# Side-chain replacements in an antibody Fv against a DUF5615 family PIN-like protein

## The starting design

The target was a DUF5615 family PIN-like protein from Verrucomicrobiota, possibly a single domain of it. All structures and binding outcomes here were predicted by computation, and none was measured in an assay.

Target: MKVLLDECVPRPIRTLLPSHEVSTVQQAGWGRISNGDLLLRAEERFEVFITSDKNLRYQQKLSSRRIGIIELLTTDWVILNRMSQALNDAINSLNPKNSYIEIQLPKHF

Starting Fv: VH: QVQLQESGGGLVNLGGSMTLSCVASGFTFSNYGMSWVRQTPEKTLELVAAINYQDGETYYPDTLKGRVTISRDNAKKTLYLQMSSLNFEDTALYYCARESRSTGAPEYWGQGTTVTVSS VL: DIELTQSPPSLPVSLGDQVSISCRSSQSLVWSNGDSYLHWYLQKPGQSPKLVIYKASSRASGVPDRFSGSGSGTDFTLKISRVAAEDLGLYFCSQSYQNLDTFGSGTKLEIK

The predicted pose of the binder on its target:
Amino acid sequence: MKVLLDECVPRPIRTLLPSHEVSTVQQAGWGRISNGDLLLRAEERFEVFITSDKNLRYQQKLSSRRIGIIELLTTDWVILNRMSQALNDAINSLNPKNSYIEIQLPKHF
Amino acid sequence: QVQLQESGGGLVNLGGSMTLSCVASGFTFSNYGMSWVRQTPEKTLELVAAINYQDGETYYPDTLKGRVTISRDNAKKTLYLQMSSLNFEDTALYYCARESRSTGAPEYWGQGTTVTVSS
Amino acid sequence: DIELTQSPPSLPVSLGDQVSISCRSSQSLVWSNGDSYLHWYLQKPGQSPKLVIYKASSRASGVPDRFSGSGSGTDFTLKISRVAAEDLGLYFCSQSYQNLDTFGSGTKLEIK
Repeated sequence: MKVLLDECVPRPIRTLLPSHEVSTVQQAGWGRISNGDLLLRAEERFEVFITSDKNLRYQQKLSSRRIGIIELLTTDWVILNRMSQALNDAINSLNPKNSYIEIQLPKHF
Repeated sequence: QVQLQESGGGLVNLGGSMTLSCVASGFTFSNYGMSWVRQTPEKTLELVAAINYQDGETYYPDTLKGRVTISRDNAKKTLYLQMSSLNFEDTALYYCARESRSTGAPEYWGQGTTVTVSS
Repeated sequence: DIELTQSPPSLPVSLGDQVSISCRSSQSLVWSNGDSYLHWYLQKPGQSPKLVIYKASSRASGVPDRFSGSGSGTDFTLKISRVAAEDLGLYFCSQSYQNLDTFGSGTKLEIK
């Protein structure tokens, strides 16, 4: 899938997504665009948006967004690097009825 | 093995109320969206209610809003459908269904419980 | 609500025939991932519906390869290349593009 990483998402996350085409908001030239405009543009070119911005979940409740959104509860790379399975499982679970997934921290962390 | 067993159907008077139950086994109940789908005597399928697994958000057709309530008890692995102000158009075979995690579509269906509305 | 127009309502057949069932959606069922969220069910006599095809063209587990689905967006077709006795029954298309699934009106596949 074509994956877009939000600015605050650690770029090394691409190493956890070897079967996907990963881009950043900066690489797309969208580093100065509002969140609403960003999602509208992203829906045209990308299938998944990965963010740490907790405010986007309210927008997903209010609209028929066509892009899958994954919210990370942490930007700590040490923790994220151990969550490759959870991240890939979340991407594979995205569908129109489940278009916003919050990645949970492991219970024993 | 996924199993869904509906119960609580039967004969009900026009304007009456009833509650259907669906007991689930063979899977982690709390990880799946669930729905009620009814089949009319003419064999038409209609989604009656849906409930997701993420936060328990519920969905109803506009024609049924206000008189139908879906709920779930994850500890009892049981899905419920409460119906009120029943009319003749509610006469149907009511299926409990488990939604696919990959498509959101009803993937596994029970055998159904029949509701008959009479005067 | 998304309306699904299914045709024909009845298909009388001989065993071994090739048949096609049409489903047309009132709006596009293509999601951002490029998949069409249109599915096909078979309800055999006395049984509950069972999934045959999901996302327009993917066969459900255990479904023979004589079943094929095609189409994208608004126009979809289910094809059965050699109808067997176990294929008889009532076929429905459905959509899961919205939170409230809707179904086609059904196609009865029955012996002539």

Heavy- and light-chain residues carry the prefixes H: and L:, and target residues have none. Numbering is sequential along each chain, not by an antibody scheme. Each variant was compared with the parent sequence, the best design up to that point.

The Fv sat mainly on the target loop from L94 to S99. H:E99 and L:D101 formed salt bridges with K97, while the backbones of H:R101 and H:G104 hydrogen-bonded to N95 and K97, respectively. H:Y53 and H:Q54 hydrogen-bonded to N98. From CDR-L1, L:W31 lay across this loop and the R66–G68 segment, L:Y37 rested on N95 and P96, and L:S32 bonded to the R66 backbone.

## H:G104S/L:Y37P

The predicted change in binding for H:G104S/L:Y37P was a decrease. The variant had no reliable pose, so its contacts could not be read. Serine added a side chain where the CDR-H3 backbone had met K97, and proline removed the CDR-L1 aromatic ring from N95 and P96. Either could have been responsible.

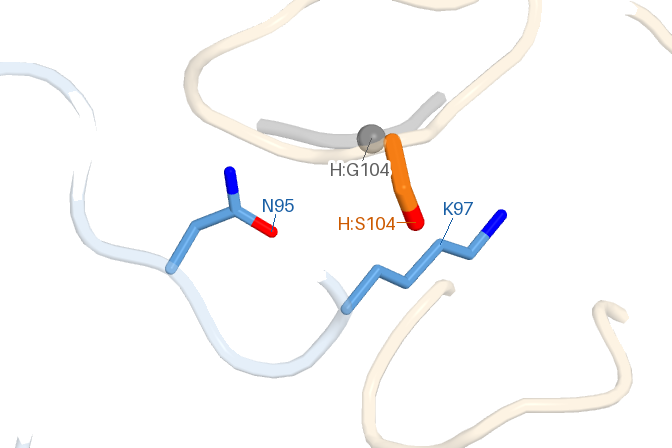
H:G104S laid onto the parent's pose near N95 and K97, with the old side chain gray, the new one orange and target residues blue. Only one of the repeated predictions is pictured each time, with dashes for its possible hydrogen bonds; the discussion ignores those that don't recur across predictions.

## H:G104D/L:S96M

The sequence containing H:G104D/L:S96M was predicted to bind more loosely. Again the model could not place it with confidence. Both replacements enlarged small residues near K97, including L:S96 in CDR-L3, which had only grazed P96 and K97. Crowding was a plausible cause.

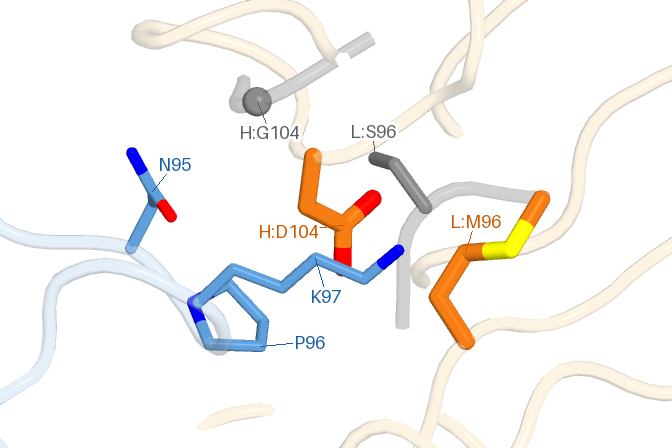
H:G104D and L:S96M near target N95, P96 and K97.

## H:Q54A/L:Q98K

In the H:Q54A/L:Q98K variant, the modelled interaction was preserved at about the same strength, and the parent sequence was kept. Alanine in CDR-H2 lost the hydrogen bond to N98, but neighboring H:Y53 gained packing there, perhaps compensating. Lysine in CDR-L3 only brushed K97, as glutamine had.

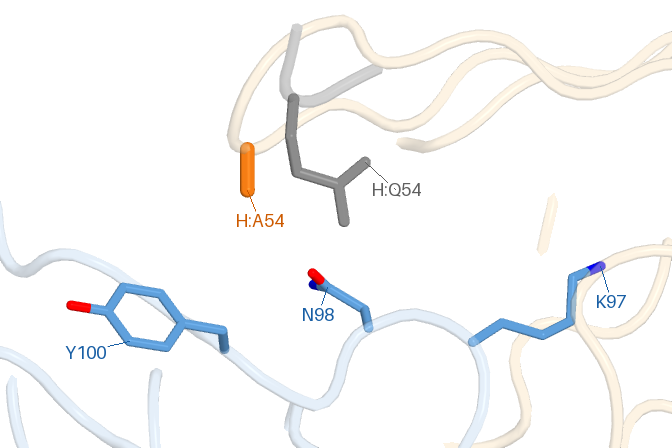
H:Q54A near target K97, N98 and Y100.

## H:D55N

One would expect the H:D55N variant to bind far more tightly than the parent sequence, which it replaced. Neither aspartate nor asparagine at this CDR-H2 position held a steady contact. Nearby, H:N52 gained a hydrogen bond to N98, and H:Q54 packed against target I101. Exchanging a charged carboxylate for a neutral amide may have let the loop settle differently, although the contacts did not fully explain so large a gain.

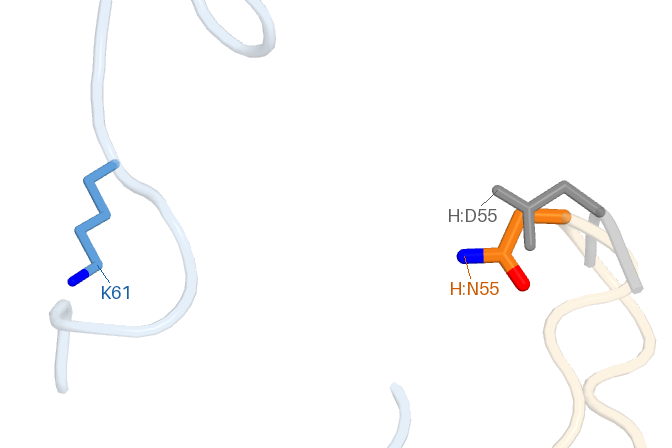
H:D55N near target K61.

## H:R101H/L:W31V/L:N33K

The interaction made by H:R101H/L:W31V/L:N33K was computed to lose strength against the parent sequence. Histidine in CDR-H3 kept the backbone bond to N95 but only packed on S93, whereas arginine had by now hydrogen-bonded to S93 and formed a salt bridge with D89. Valine scarcely reached P96, where tryptophan had covered G68, L94, N95, P96 and S99. Lysine added packing on E47. The lost aromatic surface was a likely cost, though it was not tested alone.

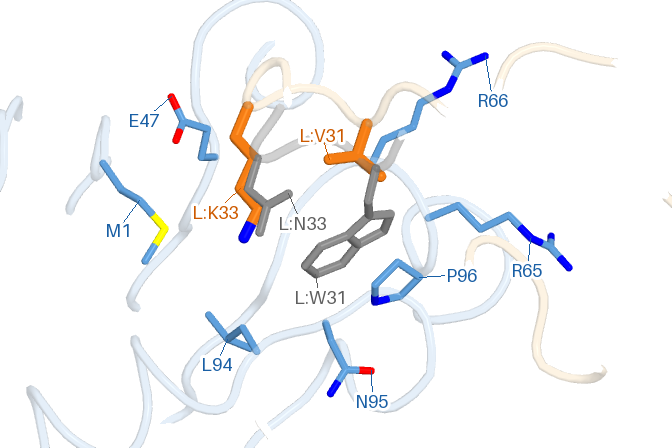
L:W31V and L:N33K near target M1, E47, R65, R66 and L94–P96.

## H:Y53F/H:G104E/L:W31T

In the H:Y53F/H:G104E/L:W31T variant, predicted recognition of the target was far poorer. No dependable pose emerged. H:Y53 had been touching S93 and N98 only lightly. The likelier causes therefore seemed to be the long, charged side chain at the glycine that bonded to K97, and the exchange of a broad indole for small, polar threonine.

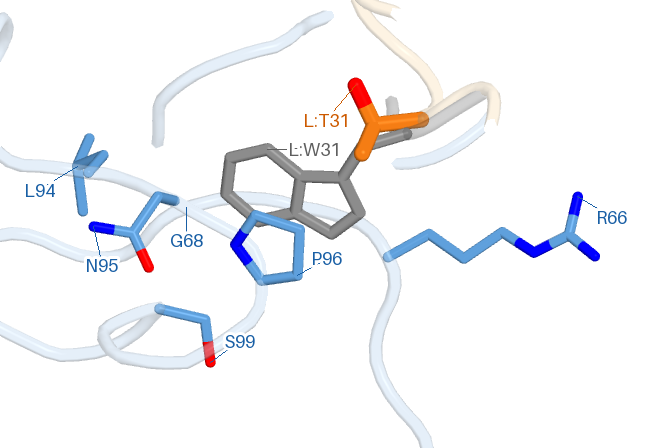
L:W31T laid onto the parent's pose near target R66, G68, L94–P96 and S99.

## L:S58N

Predicted binding showed essentially no change for L:S58N, and the parent sequence was retained. This CDR-L2 position made no lasting contact as either serine or asparagine, consistent with a polar exchange outside the interface.

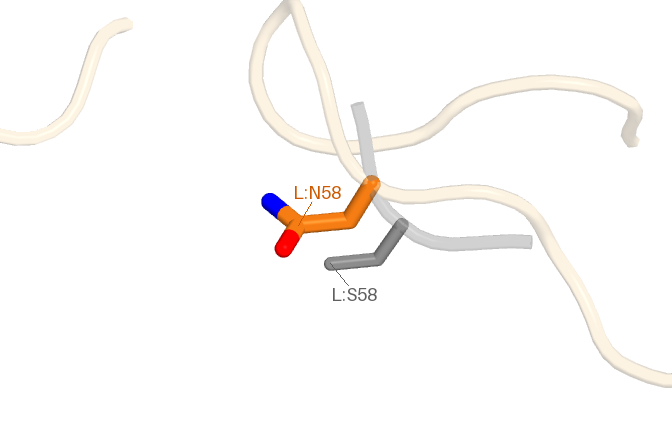
L:S58N, with no target residue close enough to be drawn.

## H:Q54Y/L:W31Y

The sequence containing H:Q54Y/L:W31Y bound more loosely in the prediction. H:Y54 packed on Y100 instead of contacting N98 and target I101. L:Y31 kept N95 and P96 but lost G68, L94 and S99, suggesting that a single ring could not span the indole's patch. The pose shifted, and CDR-H2 gained hydrogen bonds to S63 and the backbones of R57 and Y100. Bonds from H:N52 to N98, H:R101 to S93 and L:S32 to R66 disappeared.

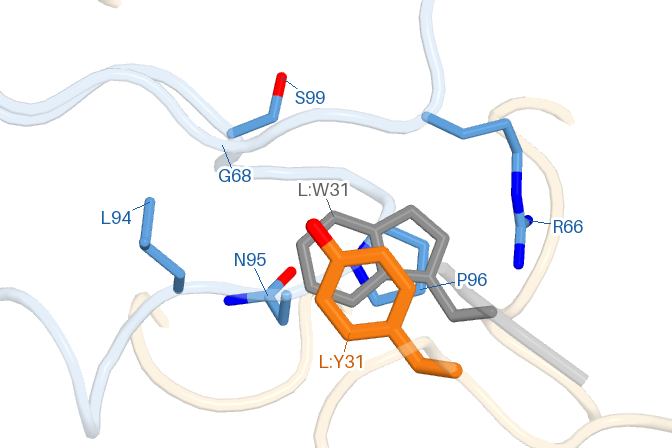
L:W31Y near target R66, G68, L94–P96 and S99.

## H:G104S/L:Y97L

In the H:G104S/L:Y97L variant, the computed interaction was weakened. Serine hydrogen-bonded to N95 and packed on K97, and leucine in CDR-L3 sat more fully on P96 than tyrosine had. However, glycine's backbone bond to K97 and the H:E99 salt bridge were both lost. Even a small side chain at H:104 may have disturbed the fit around K97, though leucine's share was unresolved.

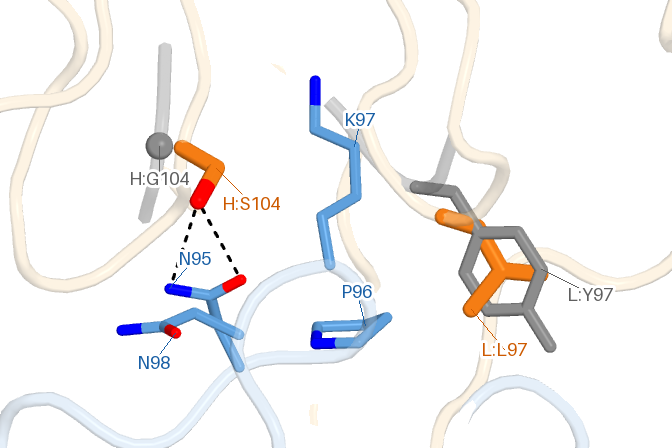
H:G104S and L:Y97L near target N95–N98.

## H:Y59Q/H:R101Q/H:P106L

H:Y59Q/H:R101Q/H:P106L would be expected to bind more tightly, and it became the parent sequence. H:Q59 in CDR-H2 hydrogen-bonded to S63, where tyrosine had made no steady contact. H:Q101 gave up arginine's links to D89 and S93, but its backbone bonded to N98 as well as N95. H:106 in CDR-H3 stayed out of contact.

H:Q54 moved from target I101 onto L62 and Y100, and H:N55 bonded to the R57 backbone, while the H:N52 bond to N98 and L:S32 packing on R66 were lost. The wider CDR-H2 footprint probably helped, but no single replacement could be credited.

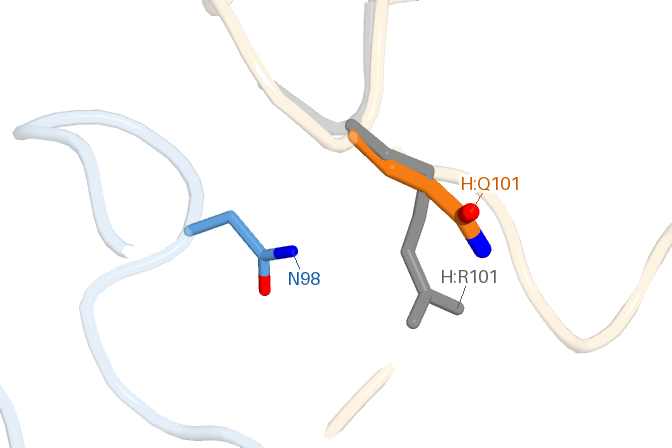
H:R101Q near target N98, with the earlier binder laid onto the new pose.

## L:Y37E/L:D101E

The modelled interaction made by L:Y37E/L:D101E lost strength against the parent sequence. L:E37 packed on P96 but no longer on N95. L:E101 in CDR-L3 kept the K97 salt bridge, and L:N99 gained a backbone bond to that lysine. However, the backbone bonds from H:S102 to N95 and H:G104 to K97 were lost. The missing ring or the longer acid may have unseated CDR-H3.

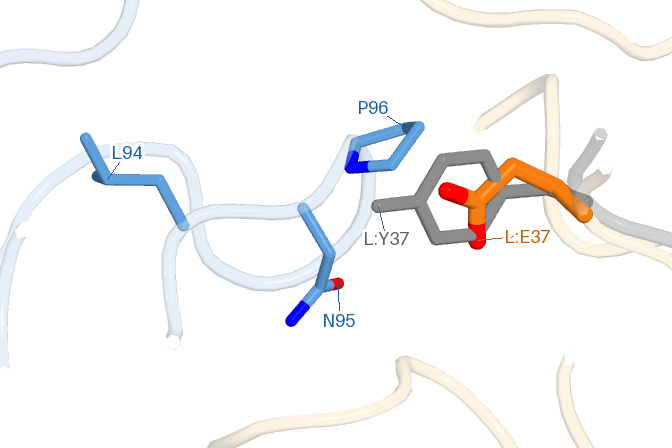
L:Y37E near target L94, N95 and P96.

## L:D101I

With L:D101I, recognition was predicted to be poorer. Isoleucine packed on K97 but could not pair with its charge. As in the glutamate variant, L:N99 gained a bond to K97 while H:G104 lost one. Packing by H:S102 on S93 and L:S96 on K97 also went. Together, the two variants suggested that aspartate's short length mattered along with its charge.

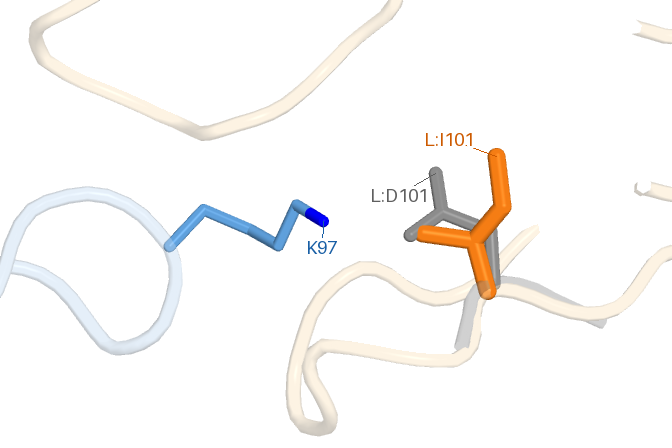
L:D101I beside target K97.

## H:N55D

The computed change in binding for H:N55D, a return to the starting residue, was a large decrease. Asparagine had been bonding to the R57 backbone and packing on Y58 and L62. Aspartate held none of these contacts, and H:Q54 lost its hold on L62 and Y100. An amide can donate a hydrogen bond and is less costly to bury than a carboxylate, which may explain the preference.

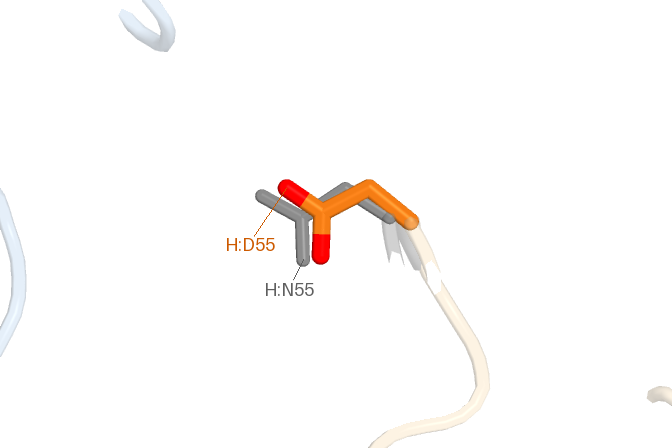
H:N55D, with the earlier binder laid onto the new pose and no target residue close enough to be drawn.

## H:Y53F/H:N55T/H:E99L

The sequence containing H:Y53F/H:N55T/H:E99L was predicted to bind much more loosely. Phenylalanine, lacking the hydroxyl, lost the hydrogen bond to N98. Threonine made no stable contact, and H:Q54 let go of L62, N98 and Y100. Leucine in CDR-H3 packed on K97 without a salt bridge. The three effects could not be separated, but the detachment of threonine suggested that neutrality alone was insufficient at H:55.

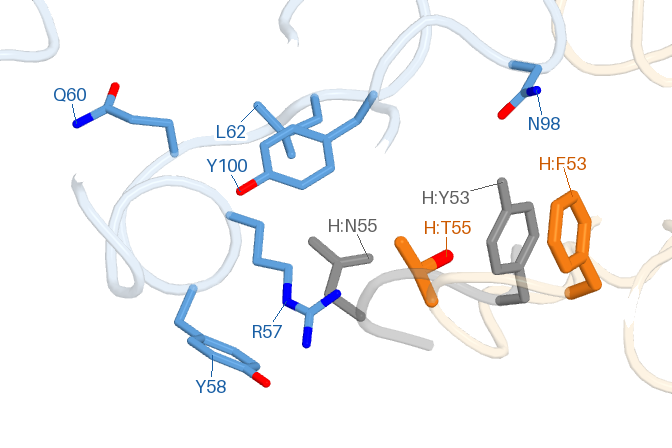
H:N55T and H:Y53F near target R57, Y58, Q60, L62, N98 and Y100.

## L:D35N/L:Q98S

In the L:D35N/L:Q98S variant, the predicted interaction was strengthened, and both replacements entered the parent sequence. L:35 in CDR-L1 had no steady contact before or after, and L:98 still only skimmed K97. Instead, L:N33 and L:Y37 gained hydrogen bonds to the L94 backbone, and L:D101 gained packing on K97. The effect appeared indirect, perhaps a resettling of the light-chain loops, and could not be assigned to either replacement.

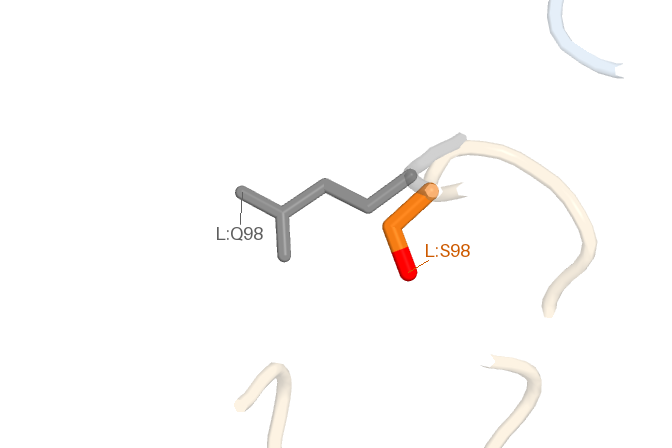
L:Q98S, with no target residue close enough to be drawn.

## H:E57Q

One would expect the H:E57Q variant to bind more weakly than the parent sequence. Glutamate in CDR-H2 had hydrogen-bonded to the backbones of L62 and S63 and to the S63 side chain, and had packed on S63. Glutamine lost the S63 backbone bond and the packing. A carboxylate, with two accepting oxygens, seemed the better match for this loop.

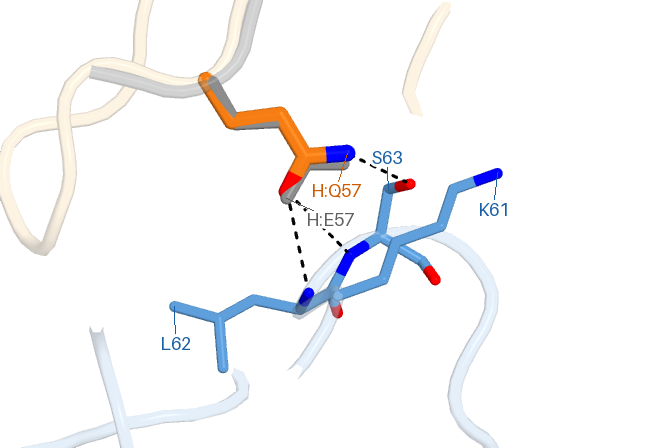
H:E57Q near target K61, L62 and S63.

## The final design

The best design carried H:D55N/H:Y59Q/H:R101Q/H:P106L/L:D35N/L:Q98S. It was predicted to bind far better than the starting design, with moderate confidence in the modelled interface.

Final Fv: VH: QVQLQESGGGLVNLGGSMTLSCVASGFTFSNYGMSWVRQTPEKTLELVAAINYQNGETQYPDTLKGRVTISRDNAKKTLYLQMSSLNFEDTALYYCARESQSTGALEYWGQGTTVTVSS VL: DIELTQSPPSLPVSLGDQVSISCRSSQSLVWSNGNSYLHWYLQKPGQSPKLVIYKASSRASGVPDRFSGSGSGTDFTLKISRVAAEDLGLYFCSQSYSNLDTFGSGTKLEIK

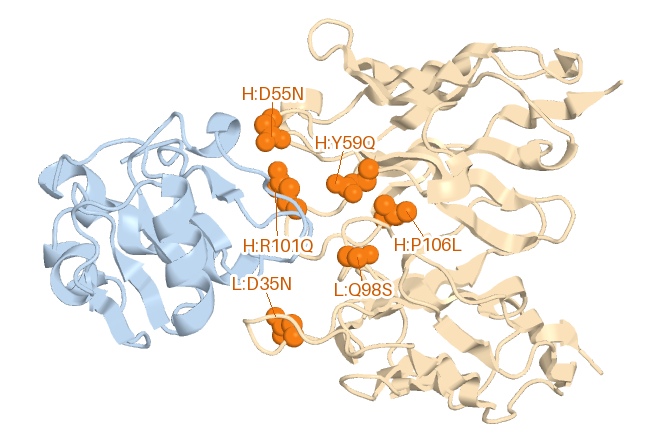
The final complex, with the target pale blue, the binder pale orange and the side chains that differ from the start as orange spheres.

## What this target wants from a binder

On the R57–S63 stretch, the predictions favored precisely matched polar groups from CDR-H2. The clearest preferences were an amide at H:N55, against the R57 backbone, and a carboxylate at H:E57, against L62 and S63. Both were tested singly, and they showed that neutralizing an acid could help at one position and hurt at another. H:Q59 added a bond to S63. H:Y53 and H:Q54 hydrogen-bonded to N98, although H:Q54 had appeared dispensable in the starting pose.

Around K97, the predictions favored acids at L:D101 and H:E99, with glycine at H:104. Over L94–P96, they favored the broad indole of L:W31 and the ring and hydroxyl of L:Y37. Of these, only L:D101 was tested alone. CDR-H3 held N95 through the backbones of H:Q101 and H:S102, and the arginine salt bridge to D89 was not required.

The predictions argued against aspartate at H:55, hydrophobic residues in place of the acids at K97, any added side chain at H:104 and smaller residues at L:31. Positions with little direct contact still deserved attention, since gains in predicted binding repeatedly came with new contacts made by nearby residues.